Minibinder mutations against a BadF/BadG/BcrA/BcrD type ATPase domain-containing protein from Mycoplasmatota

Target sequence: MSNYIIGVDGGGTKTLGVLYNLEGVEIKRYTSGFSNFNIDYDQATQNLFDVLDHLTKDLKQTDELWIQLGISGYSKIREKASFEDALGEKYHAKVSLESDVLIALYDVKKTMNVNVIMVIGGTGSVVMYSDEQRLEQIGGYGHLLGDEGSAYHLSISALKDVIDVYEDKGSYDEFGKLILDHLNVKHHFGIRDFVYANEKTKVAKISSYIDQLASNGNTKAIKFIEDEAKTLARQTIRAYLKMKHRQKLIIALRGGFLTKSAIMKKYFLEQIKMSIKDFDLNENDESPVKGAYYLSLLKLKKG

Starting binder sequence: SRFSRRKSIRRLLKRFRRVLAKSKGEDRKDNARFFKAFVKQFLSSGDAKENRKELKKLYKEAKKILE

The two are predicted to dock like this:
């Protein structure tokens, strides 16, 4: 009889599962398509089964198995206990269903007694924070209601400026001409067509070009990025001020825009350091799937 | 044991049906989407063959709610 833990990271465009022993040593892994239940229940379920089938095929029925899921679209699974029990019956396991964000939090926290602020600045944005007894969020309301500090919000702000300058001046400025050329359009009505014809992620990719312009000294591009950094920093400071400060603080940076734009990260860190004096910085671009392992250890202790 | 698993899957499917009967509006539709997808995986894989009649019944019921 052996004891195993499967951690599943079901965030984003892939589902990654890892089989661990109790000591946290990876035995094997498997990757399948998305498991975001906001997209397609049938496909998400099939992809999750593919991962679990692969990881369990060589396990014995006498083996004890815990499965910790971290799923995007978590709220669409209305009967969480039924979901857990169904997987438990199929795989002869104890199953726990949680959000992908909680798994990411525990990848930072591990088994330490620490406070965590996780700042996500990618296609969208959100600040998650955890002190002793709670997990809360600031922002994270999507691109229609928010996403300040994100690649998408940066891109839209720049596009709006191109339109605004034309309506004010009757012509495009240098920044606007560069943006229109990048989109391969001649008139700002082409901006409208581009935005409404494309998914959020494609619109958000304009941020990479804006970052390139800023790196080359374009002052308007720098100002747009600085404004995003200040807003995300304000949200981070808001989270900090709501927390209890009894433990050491880790601030974790995630998301491509926040972590890959030198200008974004520089202004963000400058702003938070003015208000938050004592913290460790955590950056990681790998899957947070091991957070599922750490969360499982916590649940096994209670069990 | 296989016999013990057959009984627990039967209880699970009975619970799914009870949940569908009690839920309303968008919650009911989301439950139906989940249960339909889950049961489809059992039917497609040939898993739980002894429960096939109950699986098909739940699948049909969930489809009807979504149509």
């Amino acid at each position: 009889m052996s004891n195993y833990i499967i951690g599943v990271d079901g965030g984003g465009t892939k589902t990654l599962g890892v089989l661990y022993n109790l000591e946290g040593v990876e035995i094997k892994r498997y990757t399948s398509g998305f498991s975001n239940f906001n997209i397609d229940y049938d496909q998400a379920t099939q992809n999750l089964f593919d991962v679990l089938d692969h990881l369990t095929k060589d396990l014995k029925q006498t083996d004890e198995l815990w499965i910790q899921l971290g799923i995007s679209g978590y709220s669409k699974i209305r009967e969480k206990a039924s979901f857990e029990d169904a997987l438990g019956e199929k795989y002869h396991a104890k199953v726990s269903l949680e959000s992908d964000v909680l798994i990411a939090l525990y990848d930072v926290k591990k088994t330490m007694n620490v406070n965590v602020i996780m700042v996500i600045g990618g296609t969208g944005s959100v600040v998650m924070y955890s002190d002793e007894q709670r997990l809360e969020q600031i922002g994270g309301y999507g691109h229609l209601l928010g996403d300040e500090g994100s690649a998408y919000h940066l891109s839209i702000s720049a596009l709006k400026d191109v339109i605004d300058v034309y309506e004010d001046k009757g012509s495009y400025d240098e920044f606007g001409k560069l943006i229109l050329d990048h989109l391969n359009v001649k008139h700002h009505f082409g901006i409208r067509d581009f935005v409404y014809a494309n998914e959020k992620t494609k619109v958000a990719k304009i941020s990479s070009y804006i970052d390139q312009l800023a790196s080359n000294g374009n002052t308007k591009a720098i100002k747009f990025i600085e404004d995003e950094a200040k807003t995300l920093a304000r949200q981070t400071i808001r989270a900090y001020l709501k927390m209890k400060h009894r433990q050491k603080l880790i601030i974790a940076l995630r998301g491509g825009f926040l972590t890959k734009s030198a200008i974004m990260k520089k202004y963000f860190l400058e702003q938070i350091k003015m208000s938050i004096k004592d913290f460790d910085l955590n950056e990681n671009d790998e899957s947070p799937v091991k957070g599922a392992y750490y969360l499982s250890l916590l649940k096994l202790k209670k069990g | 044991s296989r016999f013990s698993r057959r009984k627990s899957i039967r209880r699970l499917l009975k619970r799914f049906r009870r949940v569908l009967a009690k839920s309303k509006g968008e919650d009911r539709k989301d439950n139906a989407r989940f249960f339909k997808a889950f049961v489809k995986q059992f039917l497609s894989s040939g898993d739980a063959k002894e429960n096939r009649k109950e699986l098909k019944k739940l699948y049909k019921e969930a489809k009807k709610i979504l149509e």

All structures and binding outcomes here were predicted by computer, and none was measured in an assay.

Step 1. Adding Asp30Glu and Gln41Ser to the starting binder was predicted to make binding weaker. Both sites lay in the binder's second helix. Glu30, like the aspartate, formed a salt bridge with target Lys76 and rested against target Arg78. Gln41 had stretched across target Thr45, Gln46 and Phe49, but the short serine reached only Phe49. That lost coverage was a plausible cause, although neither mutation was tested alone. The starting binder remained the current lead.

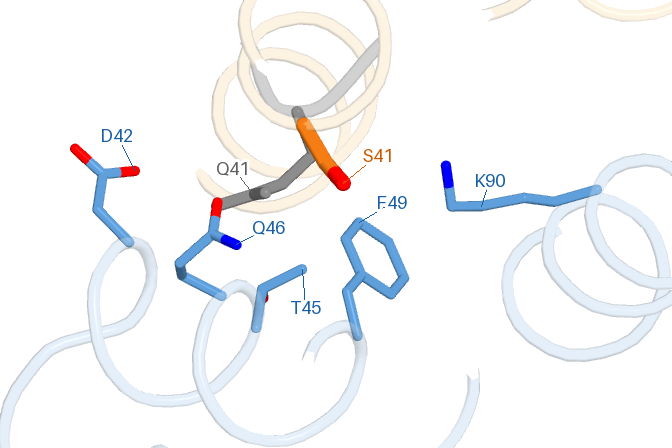
Gln41Ser beside target Thr45, Gln46 and Phe49, with the old side chain in gray, the new one in orange and target residues in blue. Throughout, dashed lines are the polar contacts of just the one model drawn; only those that persist from model to model count as bonds in the text.

Step 2. With Ser8Ala and Phe38Val, predicted binding improved relative to the current lead. In the first helix, alanine gave up the hydrogen bond from Ser8 to target Glu89. In the second, Phe38 had lain against target Phe49, Ala86 and Leu87, whereas valine only grazed Thr45 and Ala86. Binder Phe35 gained a contact with target Glu79. The mostly reduced contacts did not explain the gain, though a smaller residue at 38 may have let the helix settle better. Both mutations were carried forward.

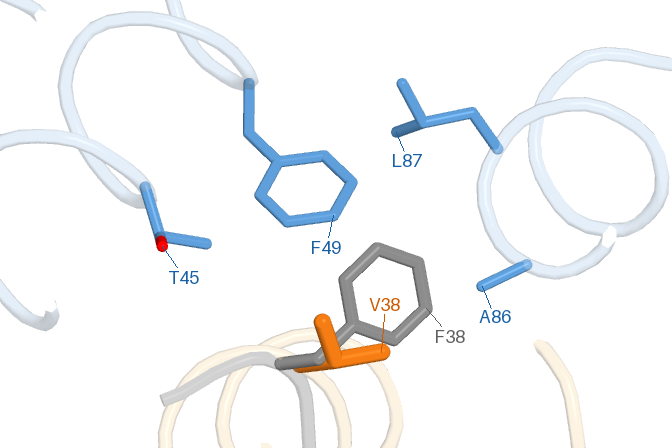
Phe38Val with target Thr45, Phe49, Ala86 and Leu87.

Step 3. Once Arg15Leu was introduced, the predicted interaction weakened sharply. Arg15, in the first helix, had donated a hydrogen bond to target Ser82 and lain along target Asp85 in a salt bridge. Leucine can form neither bond, and the model found no reliable placement for this binder. The arginine's polar pairing therefore seemed important here, and it was retained.

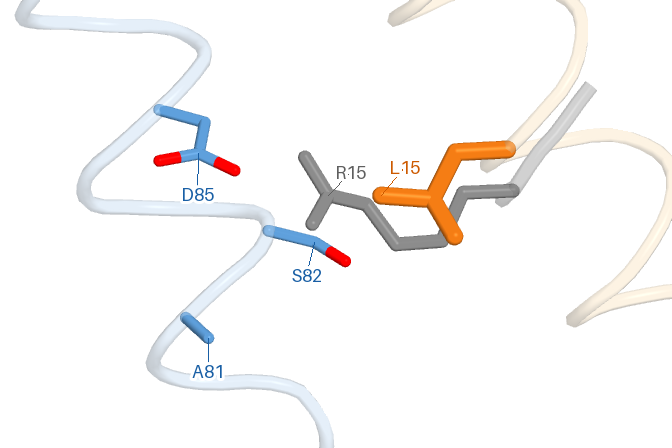
Arg15Leu with target Ala81, Ser82 and Asp85.

Step 4. Ala8Arg appeared, in the prediction, to improve binding to the target. Alanine had scarcely reached target Glu89, while arginine lay against it and formed a salt bridge. A long, positive side chain probably suited this acidic spot by supplying both surface contact and opposite charge. Elsewhere, binder Ile9 came against Glu89, and binder Asp30 and Ala37 engaged target Tyr41, the former through a hydrogen bond. This variant became the current lead.

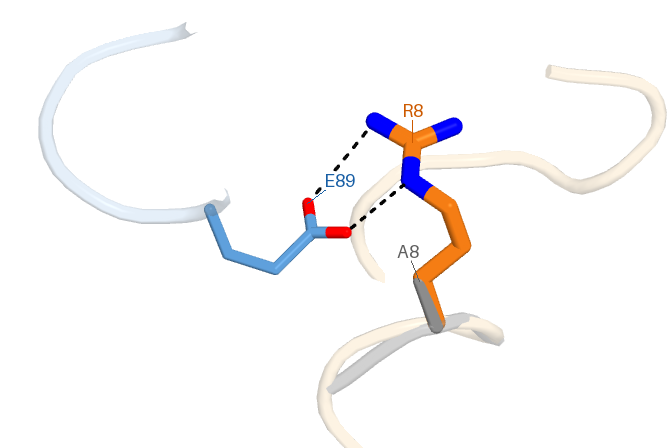
Ala8Arg with target Glu89.

Step 5. The variant with Ser1Met and Lys60Arg was expected to bind about as tightly as the current lead. Position 1 lay at the binder's N-terminus and position 60 in its third helix. Neither made a lasting contact with the target before or after mutation, which fitted the outcome. The pair was not kept.

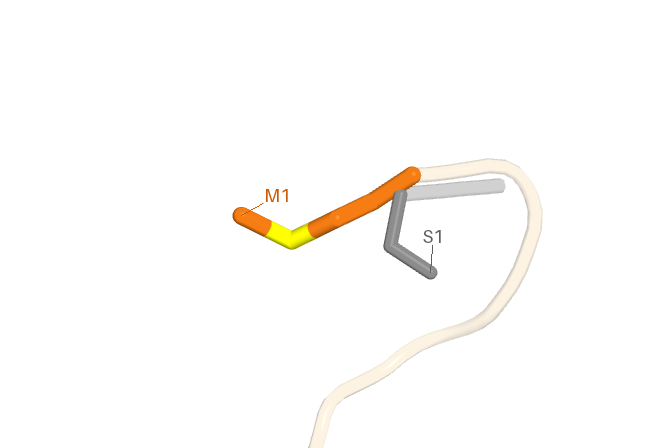
Ser1Met, with no target residue near enough to be drawn.

Step 6. Adding Arg5Phe and Arg15Leu was predicted to make binding weaker. Arg5, in the first helix, had donated a hydrogen bond to the backbone of target Glu89, which the phenylalanine ring merely brushed. Leu15 touched target Ser82, as binder Phe35 now did, but the arginine's hydrogen bond to Ser82 and salt bridge to target Asp85 were gone. The result agreed with step 3 in favoring Arg15, but the separate effect of Arg5Phe remained unknown. Both mutations were discarded.

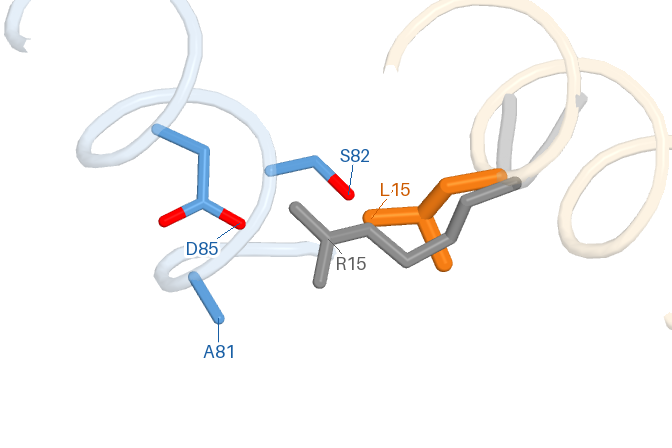
Arg15Leu with target Ala81, Ser82 and Asp85.

Step 7. With Ser1Met and Phe34Ile, computed binding improved over the current lead. Met1 made no lasting target contact and had shown no benefit in step 5, which pointed to Phe34Ile as the likelier cause. Ile34, in the second helix, sat against the same largely hydrophobic patch as the phenylalanine: target Phe37, Tyr41, Ile77 and Phe83. The smaller, branched side chain may have fitted it more comfortably, though the unchanged partners could not establish that. Nearby, binder Asp27 settled against target Arg78 and binder Phe35 against target Ser82, while binder Asp30 lost its salt bridge to target Lys76. Both mutations entered the current lead.

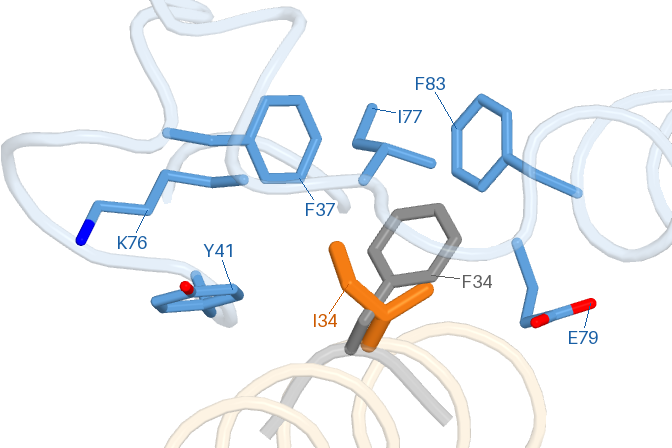
Phe34Ile among target Phe37, Tyr41, Ile77 and Phe83.

Step 8. Once Phe3Arg and Phe35Tyr were introduced, the predicted interaction persisted essentially unaltered. Position 3, in the binder's N-terminal loop, stayed clear of the target. Phe35, in the second helix, had touched target Glu79 and Ser82. Tyrosine left Glu79 and made a hydrogen bond to Ser82, while binder Arg15 lost its own hydrogen bond to that serine. One bond seemed simply to have replaced another, and the current lead stood.

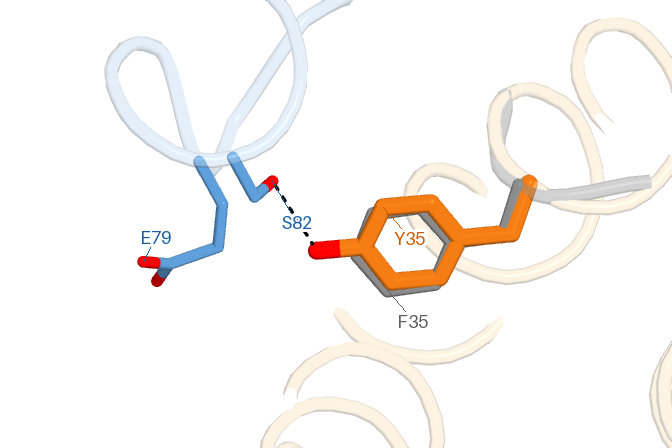
Phe35Tyr with target Glu79 and Ser82.

Step 9. Glu26Gln with Phe35Tyr appeared to have little effect on modelled binding. Position 26, in the second helix, had no stable target partner as either glutamate or glutamine. Tyr35 again took over the hydrogen bond to target Ser82 from binder Arg15, supporting the idea that the added hydroxyl brought no net gain. Neither mutation was adopted.

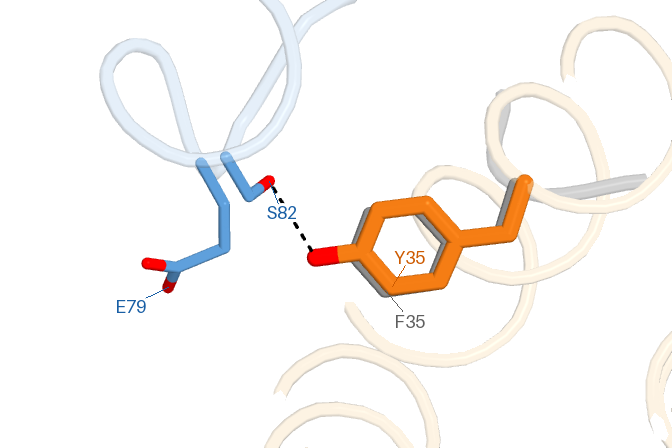
Phe35Tyr with target Glu79 and Ser82.

Step 10. The Ala37Leu variant was expected to bind more weakly than the current lead. Ala37, in the second helix, had rested on target Thr45, and leucine spread onto target Tyr41 and Asp42 as well. However, binder Lys36 lost its salt bridge to Asp42, and binder Gln41 left target Gln46 and formed a hydrogen bond to target Asp53. The bulkier hydrophobic group probably crowded a partly polar surface and displaced its neighbors. Alanine was retained.

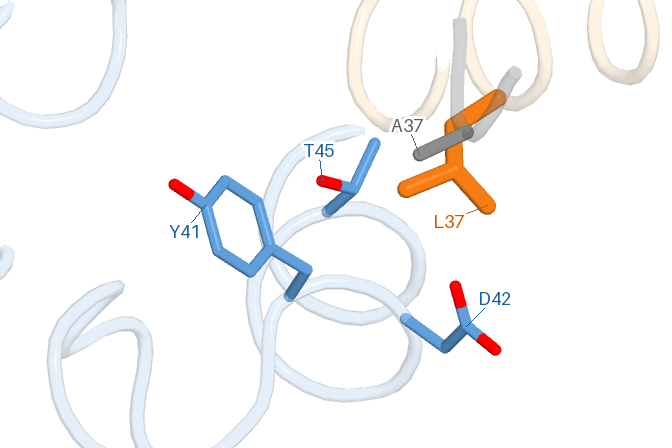
Ala37Leu with target Tyr41, Asp42 and Thr45.

Step 11. Adding Arg33Ile and Asp47Asn was predicted to make binding much weaker. Ile33, in the second helix, kept the arginine's contact with target Tyr41. In the loop after that helix, neutral Asn47 only skimmed target Lys90, with which Asp47 had formed a salt bridge. Binder Asp30 regained its bridge to target Lys76, but binder Arg15, Asp27 and Phe35 each lost some contact. The missing charge pair at Lys90 was the most visible explanation, yet isoleucine, a poorer helix former than arginine, could also have contributed. Both mutations were dropped.

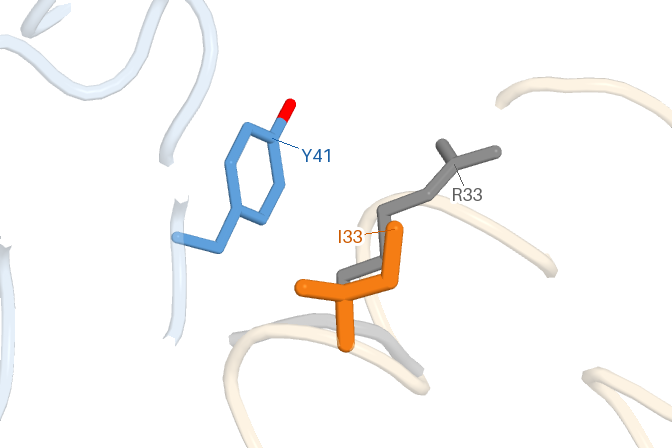
Arg33Ile with target Tyr41.

Step 12. With Phe3Arg alone, predicted binding stayed about level with the current lead. Neither side chain held a contact with the target from this loop position, so exchanging an aromatic ring for a positive charge apparently mattered little. The mutation was not carried forward.

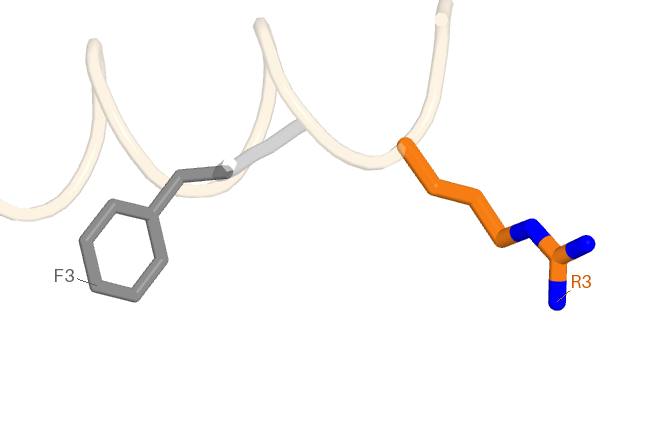
Phe3Arg, with the old binder overlaid on the new pose and no target residue near enough to be drawn.

Step 13. Once Phe35Tyr and Lys36Gly were introduced, the modelled interaction weakened. Glycine removed the salt bridge from Lys36 to target Asp42, and the binder shifted on the target. Tyr35 now lay against target Ala86, binder Arg5 and Arg8 lost their hold on target Glu89, and the binder's N-terminus met target Leu59, Gln61 and His92. Because Phe35Tyr had been tolerated in steps 8 and 9, Lys36Gly was the likelier cause, whether through the lost charge or glycine's tendency to loosen a helix. The current lead was unchanged.

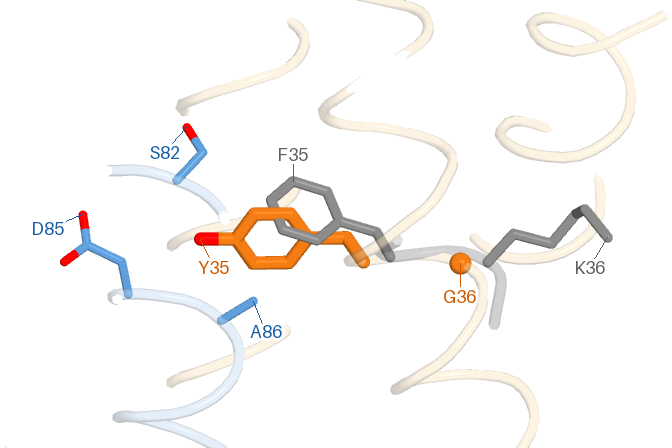
Phe35Tyr and Lys36Gly with target Ser82, Asp85 and Ala86, the old binder overlaid on the new pose.

Step 14. Phe3Arg with Ile9Ala appeared to impair predicted binding. Arg3 remained away from the target and had made little difference alone, which implicated Ile9Ala. Alanine still touched target Glu89, but binder Arg5 lost its hydrogen bond to that residue's backbone and binder Arg8 no longer lay closely against it. The isoleucine's bulk may have held the first helix in position for those neighbors. Neither mutation was kept.

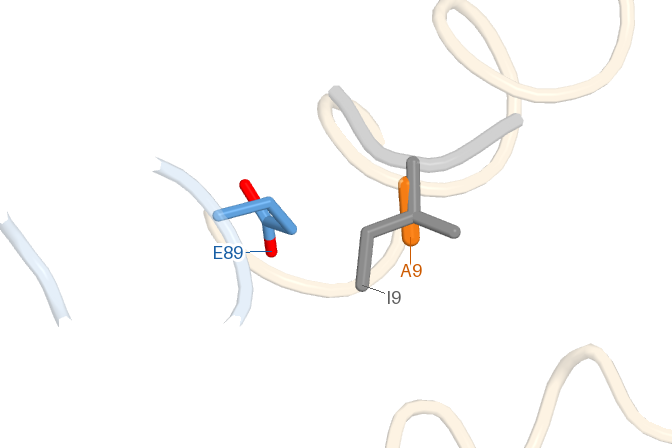
Ile9Ala with target Glu89.

The best design came from step 7. It differed from the start by Ser1Met, Ser8Arg, Phe34Ile and Phe38Val, and was predicted to bind far better.

Final binder sequence: MRFSRRKRIRRLLKRFRRVLAKSKGEDRKDNARIFKAVVKQFLSSGDAKENRKELKKLYKEAKKILE

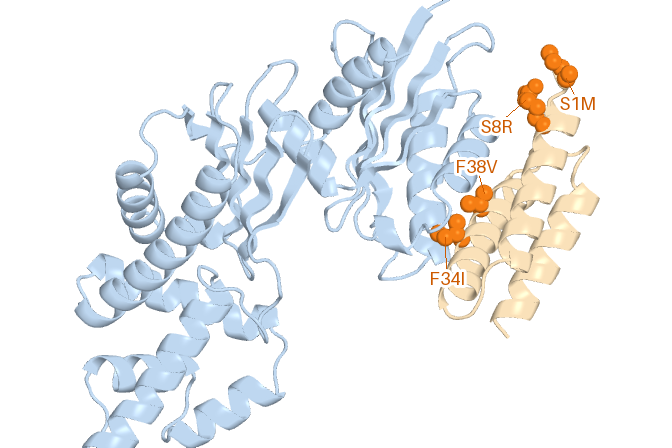
The final complex, with the target in pale blue, the binder in pale orange and side chains that differ from the start as orange spheres.

Overall, the predictions favored a hydrophobic center bordered by complementary charges. In the center, they preferred binder Ile34 against target Phe37, Tyr41, Ile77 and Phe83, and binder Val38 against Phe83, although both replaced phenylalanine alongside another mutation. Along the first helix, they favored Arg15 at target Ser82 and Asp85, and Arg8 at target Glu89, apparently supported by a bulky Ile9. The best design also paired binder Lys36 with target Asp42, binder Asp47 with target Lys90, and binder Asp27 and Asp30 with target Arg78, and laid the long binder Gln41 over target Gln46 and Phe49.

The clearest changes to avoid were leucine in place of binder Arg15 or the small Ala37. Alanine at binder position 9 and glycine at 36 were probably harmful too, while evidence from paired mutations only cautioned against shortening Gln41 or removing the charges of Arg5, Arg33 and Asp47. Tyrosine at 35 and the changes tried at positions 1, 3, 26 and 60 offered no evident predicted benefit.